The surface this nanobody covers is built from helices, with charged side chains interspersed among polar and nonpolar ones. It belongs to a hemerythrin-like domain-containing protein from Penicillium.

The target sequence: MSIKNYLNLCLEFCENLETRHKIEETRIFPYLATRMPAFANQDQLIQQHEVIHKGLERFESHVRNCLRGNTDLRWNEIKDILDALGTTLWEHLDDEVKELGAEQTRKYWSKKDMSRIPM

The starting nanobody: DVQLVESGGGLVQAGGSLGLSCAASGTISGVLYQGWYRQAPGKQREMVATSIVNQPTLYADSAKGRFTISRDNAKNTVYLQMNSLKPEDTAVYYCNYMESRRRGNQQLYWGQGTQVTVSS

Predicted complex (target, then binder):
Amino acid sequence: MSIKNYLNLCLEFCENLETRHKIEETRIFPYLATRMPAFANQDQLIQQHEVIHKGLERFESHVRNCLRGNTDLRWNEIKDILDALGTTLWEHLDDEVKELGAEQTRKYWSKKDMSRIPM
Amino acid sequence: DVQLVESGGGLVQAGGSLGLSCAASGTISGVLYQGWYRQAPGKQREMVATSIVNQPTLYADSAKGRFTISRDNAKNTVYLQMNSLKPEDTAVYYCNYMESRRRGNQQLYWGQGTQVTVSS
């Protein structure tokens, strides 16, 4: 894989994650909130998305500067950015697993209801 | 910045009706949804109704058939008509607005809340 191809995949990752978060905030979280109190208190989830978004902006900016030739590619800088982003992303995913695990899901939703979640 | 102004709360007898409104001050260019939430003493906040752009309206099970959310987009105002009120509907009711940002940086606004009390 060329460095240019790798950097373009990084941009695609950023776009895909931003799109996922927009769908969560506009469709998934409101639907889950109809029954689940954890999703009626959206401030924490949105704050986690905001932190992730800022990390993605930083990552995307660095990648684009590398693609334009404005800065050298430095793997330790990319790693540092991704490690900081990953900390928040893992915390967010852990919160989602806690609130959407089988026990919590069975408490509020039937199997039929789960097929209706907007995705 | 946007400020939300709620009105219409008060005391009502069981079986009665009450209409809430929430007007947003200023211009909102990218509303994604507007909703009503409530919190009774000692309970977690719960969603009551959410009006989502280009999607079916969502209602909590406790509100279906009794409550109706509506919007006046020209006035940036969301309404909640509450009918057949029960004592368990007693709570502080909050409106919210979700404003769209291009980069996924959504802005959530909350009102200060209005008290609804349903006496038996």

Every structure and binding outcome here comes from computation, with nothing measured. Numbering runs sequentially along each chain, not by an antibody scheme. Substitutions are always in the binder, and each variant is built on the best design so far, replacing it only if predicted to bind better.

What should we expect from R to K at position 103 with Q to R at position 106? Both are in CDR3, and neither has known contacts, because the starting binder cannot be placed reliably on the target.

Prediction: Binding is likely impaired. The placement stays uncertain, so no contacts explain the loss.

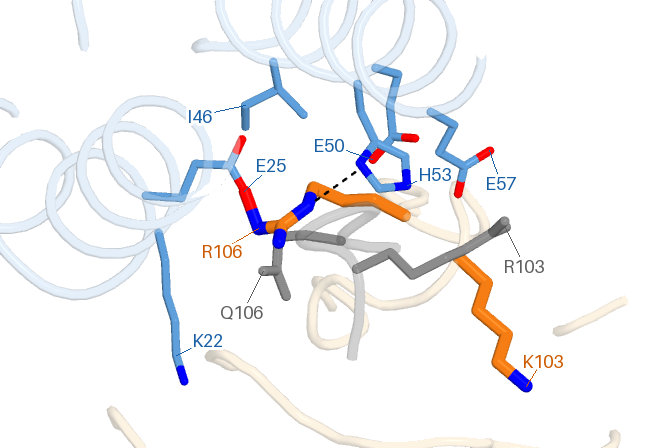
Positions 103 and 106 near target K22, E25, E50 and E57, with old side chains gray, new ones orange and target residues blue. Dashes in these pictures mark polar contacts in a single prediction; the text counts only contacts that most of the models share.

Does Q to M at position 34, a CDR1 site with no established partner, affect binding?

Prediction: It seems to weaken it. Trading an amide for a greasier side chain leaves the pose unresolved.

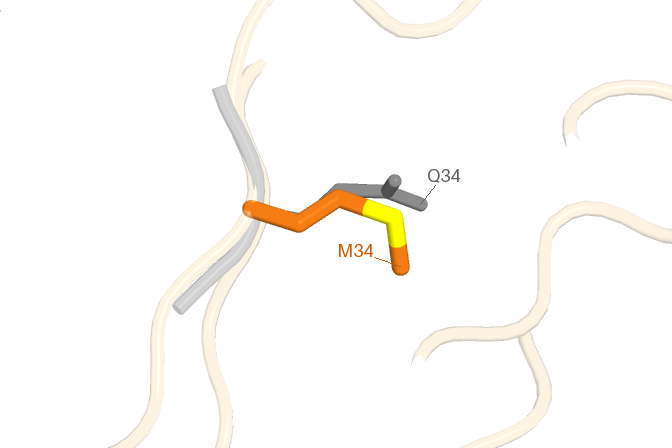
Q to M at position 34, with no target residue close enough to draw.

Would affinity rise or fall with M to L at position 98 and R to K at position 103, two CDR3 residues whose contacts are unknown?

Prediction: It likely falls. Both substitutions are conservative, and without a dependable pose the cause is unclear.

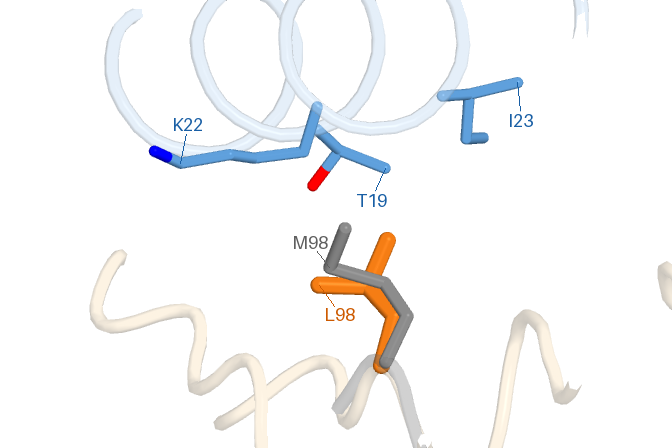
M to L at position 98, near target T19, K22 and I23.

Would the complex be more or less stable with L to D at position 32 in CDR1 and I to V at position 52 in CDR2? Neither old residue has a known partner.

Prediction: Less stable. Both sites give up nonpolar surface, but there is still no trustworthy interface to interpret.

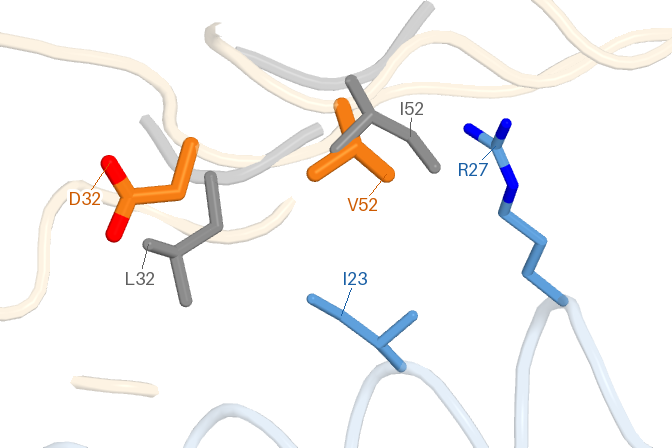
Substitutions at positions 32 and 52, near target I23 and R27.

How should N to H at position 105 with Q to R at position 106 fare? Neither CDR3 amide has an assigned contact.

Prediction: Binding likely improves, and both substitutions are kept. A defined pose appears. Binder H105 hydrogen-bonds to target E50 and E57 and rests against H53 and K54, while binder R106 forms salt bridges with E18 and E25. Hydrogen-bond donors and positive charge plausibly suit these glutamates, though R106 did not help when paired with K103.

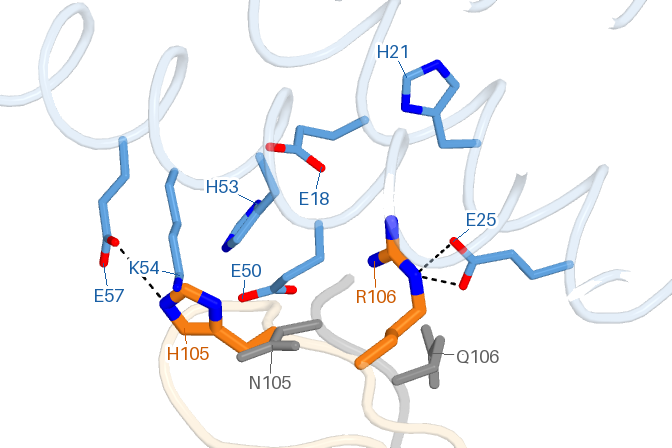
H105 and R106 of the binder, with target E18, E25, E50, H53 and E57.

Is binding altered by G to Y at position 104 with H to K at position 105? The glycine grazes target H53, and the histidine bonds to E50 and E57.

Prediction: It appears weaker, and the pose becomes uncertain. Lysine may be a poor stand-in for the histidine ring, but either substitution could be responsible.

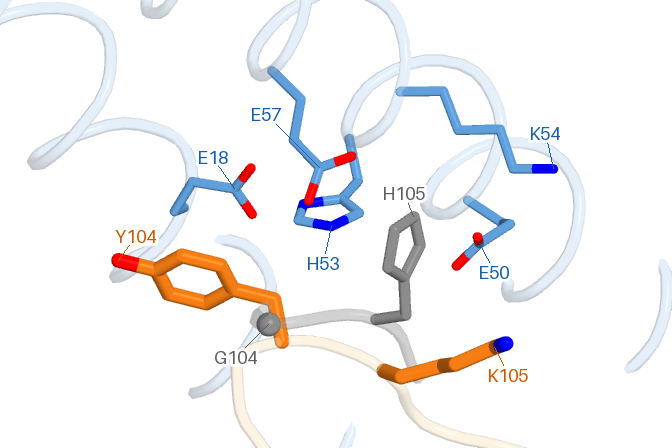
Substitutions at positions 104 and 105, near target E50, H53 and E57.

Is affinity gained or lost with G to A at position 104 and L to D at position 108? G104 skims target H53, while L108, also in CDR3, leans on I46.

Prediction: A large loss is likely, with no reliable pose. One possible cause is placing a carboxylate beside the target's nonpolar I46 and acidic D43.

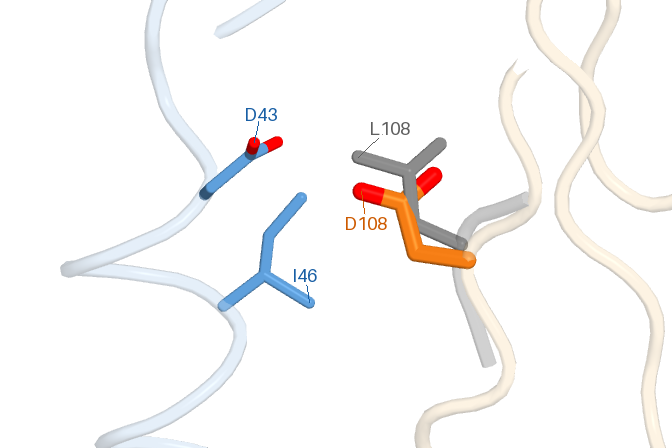
L to D at position 108, beside target D43 and I46.

What happens to stability with L to F at position 58 and R to V at position 103? L58, in CDR2, sits against target P30, Y31 and T34. R103 pairs with E57 and makes a backbone hydrogen bond with H53.

Prediction: The complex is much less stable and loses its defined pose. Valine cannot form the salt bridge, and phenylalanine may crowd its site, but the effects cannot be separated.

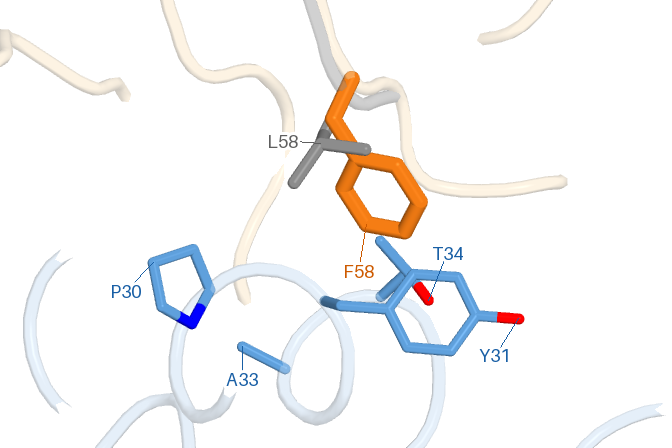
L to F at position 58, near target P30, Y31 and T34.

What is the outlook for L to D at position 32 with I to S at position 52? The old residues lie against target T26 and P30, respectively.

Prediction: Binding is likely comparable, so neither is kept. Binder D32 still meets T26, and S52 hydrogen-bonds to that residue's backbone. Binder R103 gains a salt bridge with E60 but loses its bond to H53. New polar contacts may offset lost packing.

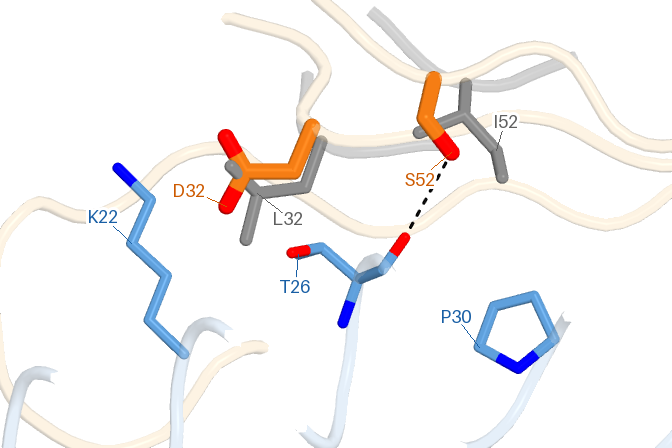
Substitutions at positions 32 and 52, with target K22, T26 and P30.

Does it matter if we make Y to L at position 33 and H to R at position 105? Y33, in CDR1, touches target P30 and hydrogen-bonds to Q42, while H105 engages E50 and E57.

Prediction: Binding seems to weaken sharply, leaving no clear pose. Leucine lacks the tyrosine hydroxyl, and arginine may fit the histidine's site badly despite its complementary charge.

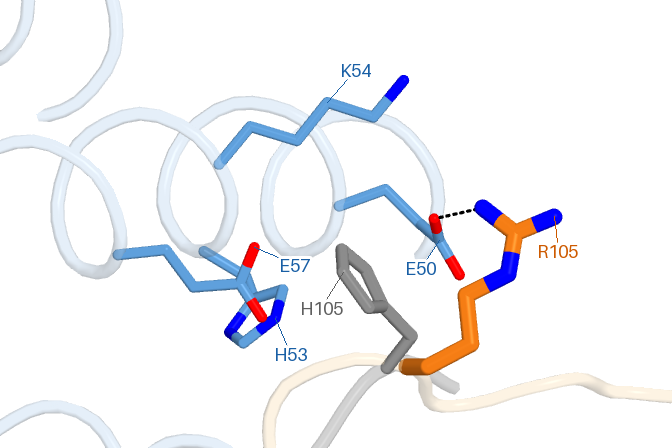
H to R at position 105, near target E50, H53, K54 and E57.

Which way does affinity go with R to V at position 103 and H to N at position 105? Both old residues bond to target E57 and contact H53.

Prediction: Probably far down, with the placement again uncertain. Removing both partners of E57 may unmoor the loop.

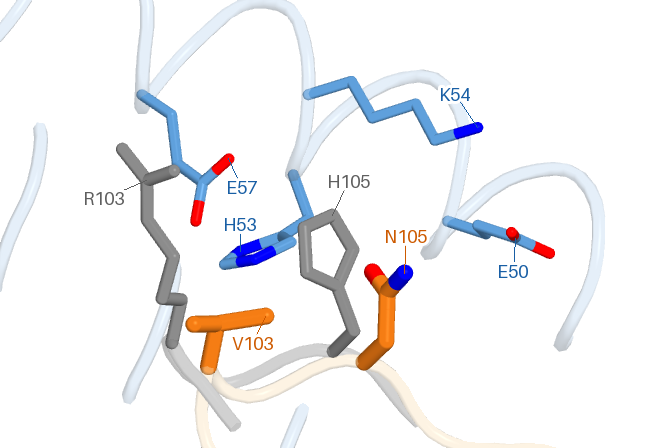
Substitutions at positions 103 and 105, near target E50, H53 and E57.

How stable would the complex be with R to K at position 103 and L to T at position 108? These residues contact target E57 and I46, respectively.

Prediction: Far less stable, with no dependable pose. Lysine preserves the charge, so arginine's shape, leucine's nonpolar bulk or both probably matter.

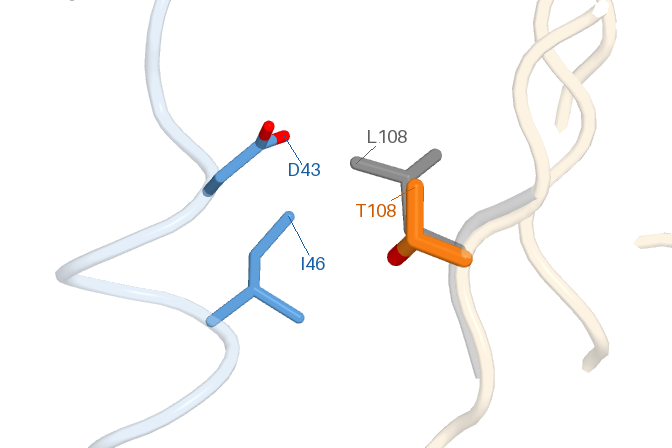
L to T at position 108, beside target D43 and I46.

What do we expect from S to Q at position 100 with G to Y at position 104? In CDR3, the serine has no consistent partner and the glycine only brushes target H53.

Prediction: Binding likely improves, and both are carried forward. Binder Q100 just reaches target K22. Y104 spreads across E18, H53, L56, E57 and E60, hydrogen-bonding to E60 and making a backbone hydrogen bond with H53, while binder Y33 and R103 each lose a hydrogen bond. The ring plausibly fills space that glycine left empty, hinting that K105 was the earlier problem, although Q100 may contribute too.

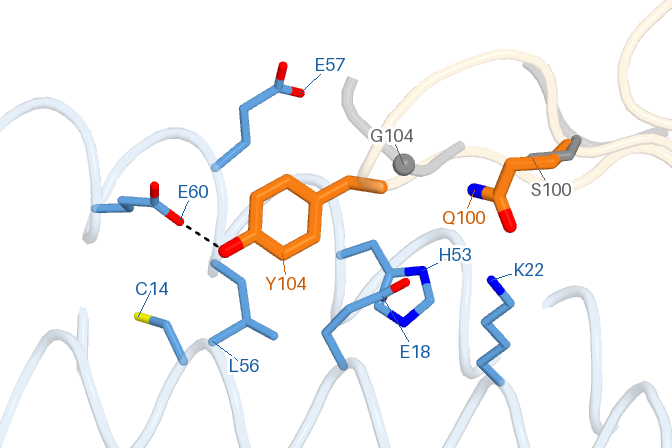
Q100 and Y104 of the binder, with target K22, H53, L56, E57 and E60.

Does L to D at position 58 change binding? The leucine rests on target P30 and Y31.

Prediction: It seems to weaken it greatly. Binder D58 forms salt bridges with target R35 and R116, but the pose shifts, and binder Y104 and R106 lose their packing on H53 and E25. The new ion pairs apparently cannot repay the lost nonpolar fit.

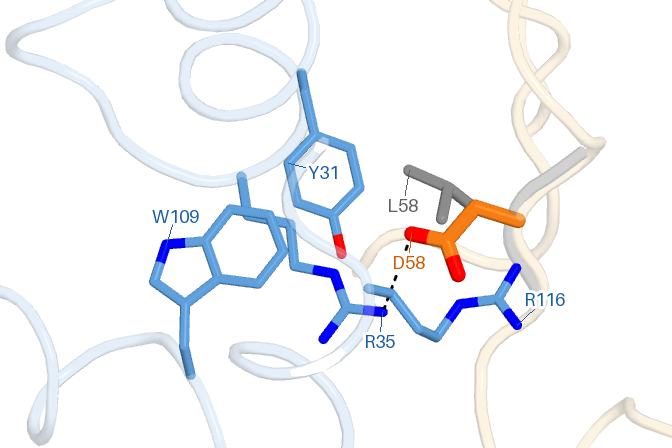
L to D at position 58, with target Y31, R35 and R116.

Would I to G at position 52 with L to K at position 108 raise or lower affinity? I52 now only grazes target T26 and P30, and L108 lightly touches D43 and I46.

Prediction: Probably neither, and the pair is set aside. Binder G52 has no lasting contact, while K108 brushes target N41, D43 and I46. Lysine's long, positively tipped chain may suit this spot better than aspartate or threonine.

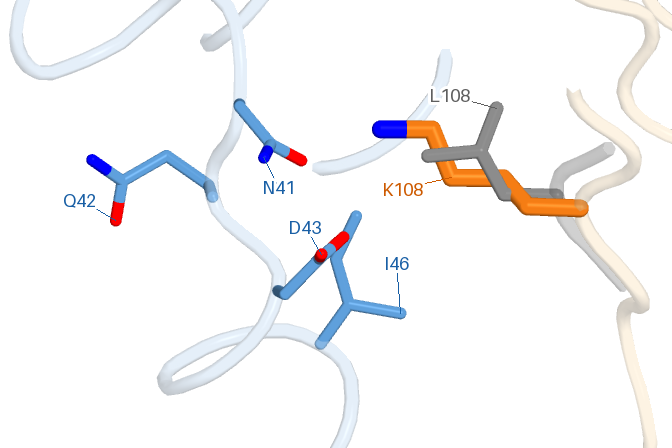
L to K at position 108, near target N41, D43 and I46.

Would stability shift with L to V at position 58 and R to T at position 102? L58 covers target P30 and Y31, and R102 in CDR3 is in slight contact with E57.

Prediction: It stays about the same, so neither is adopted. Binder V58 retains P30, and T102 has no regular partner. A smaller aliphatic side chain seems adequate at 58.

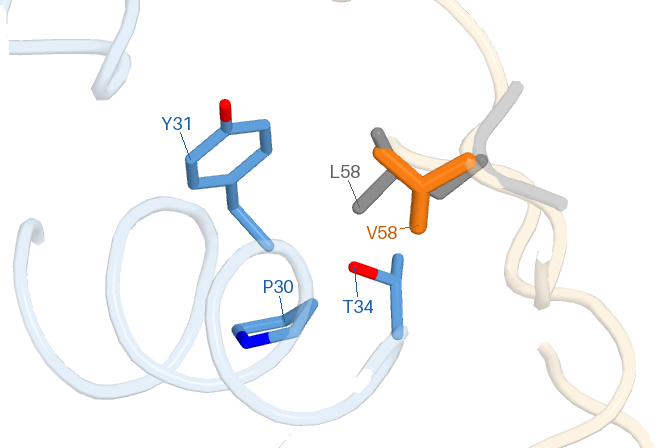
L to V at position 58, near target P30, Y31 and T34.

What should R to V at position 106 do? The arginine forms salt bridges with target E18 and E25 and lies against K22.

Prediction: Binding is likely impaired. The pose moves, leaving binder V106 only a glancing contact with target D43. This lone substitution suggests that the arginine helps anchor CDR3.

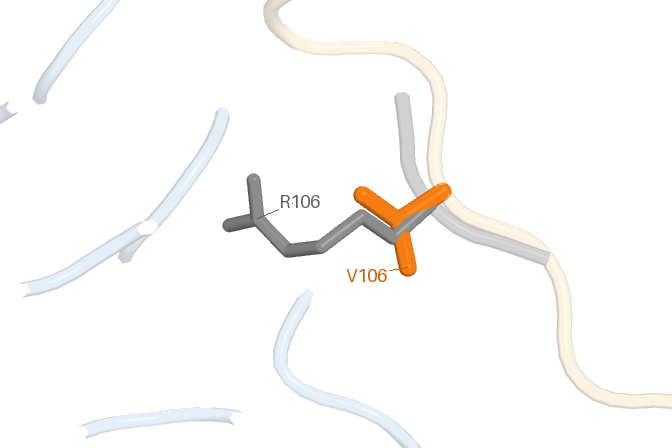
R to V at position 106, with no target residue close enough to draw.

Is binding sensitive to Y to I at position 33 with Q to R at position 100? Y33 presses on target T26 and P30, and Q100 skims K22.

Prediction: It appears much weaker, with no reliable placement. Losing the aromatic ring could be costly, as could bringing arginine near the target's positive K22.

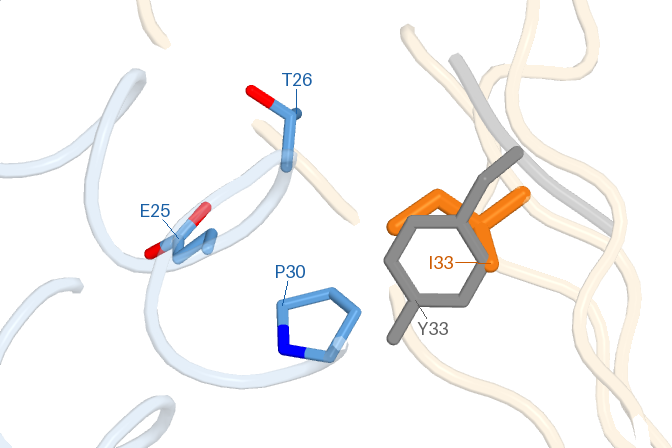
Y to I at position 33, near target E25, T26 and P30.

Does affinity go up or down with M to L at position 98? The methionine lightly contacts target E25 and I46.

Prediction: Likely up, and the leucine stays. Binder L98 grazes the same residues plus T26, while binder Y33 loses its packing on P30. These small changes do not explain the gain. Leucine fared worse earlier, but alongside K103 and in a binder without a settled pose.

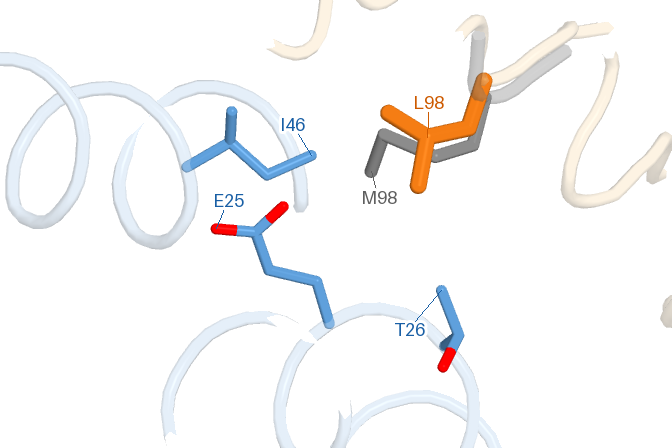
M to L at position 98, with target E25, T26 and I46.

That variant is the best overall, adding L98, Q100, Y104, H105 and R106 to the starting CDR3. It is predicted to bind far better than the start, with moderate confidence in the interface.

The final sequence: DVQLVESGGGLVQAGGSLGLSCAASGTISGVLYQGWYRQAPGKQREMVATSIVNQPTLYADSAKGRFTISRDNAKNTVYLQMNSLKPEDTAVYYCNYLEQRRRYHRQLYWGQGTQVTVSS

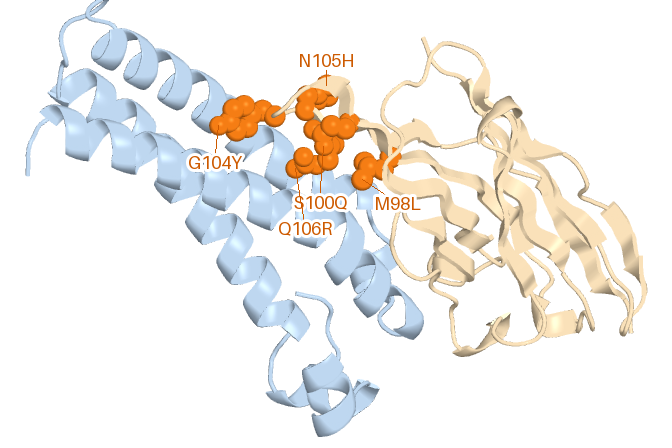
The final complex, with the target pale blue, the binder pale orange and the changed side chains as orange spheres.

For this target, the predictions favor a CDR3 that meets the glutamates with well-fitted partners: arginine at 106 for target E18 and E25, histidine at 105 for E50, and arginine at 103 for E15 and E60. Tyrosine at 104 covers the target's H53 and L56, and leucine is preferred to methionine at 98. Only 98 and 106 among these were tested alone.

Outside CDR3, they favor leucine or valine at 58 against target P30, and tyrosine at 33 against T26. Binder positions 32, 52 and 102 look more forgiving. Framework residues also take part, with binder R45 and W110 meeting target D43 and binder D61 pairing with R35, though none was varied.

The predictions argue against aspartate at 58 and valine at 106. More tentatively, since the evidence comes from paired substitutions, they discourage aspartate or threonine at 108 and replacing Y33, R103 or H105, even with side chains that offer the glutamates a positive charge.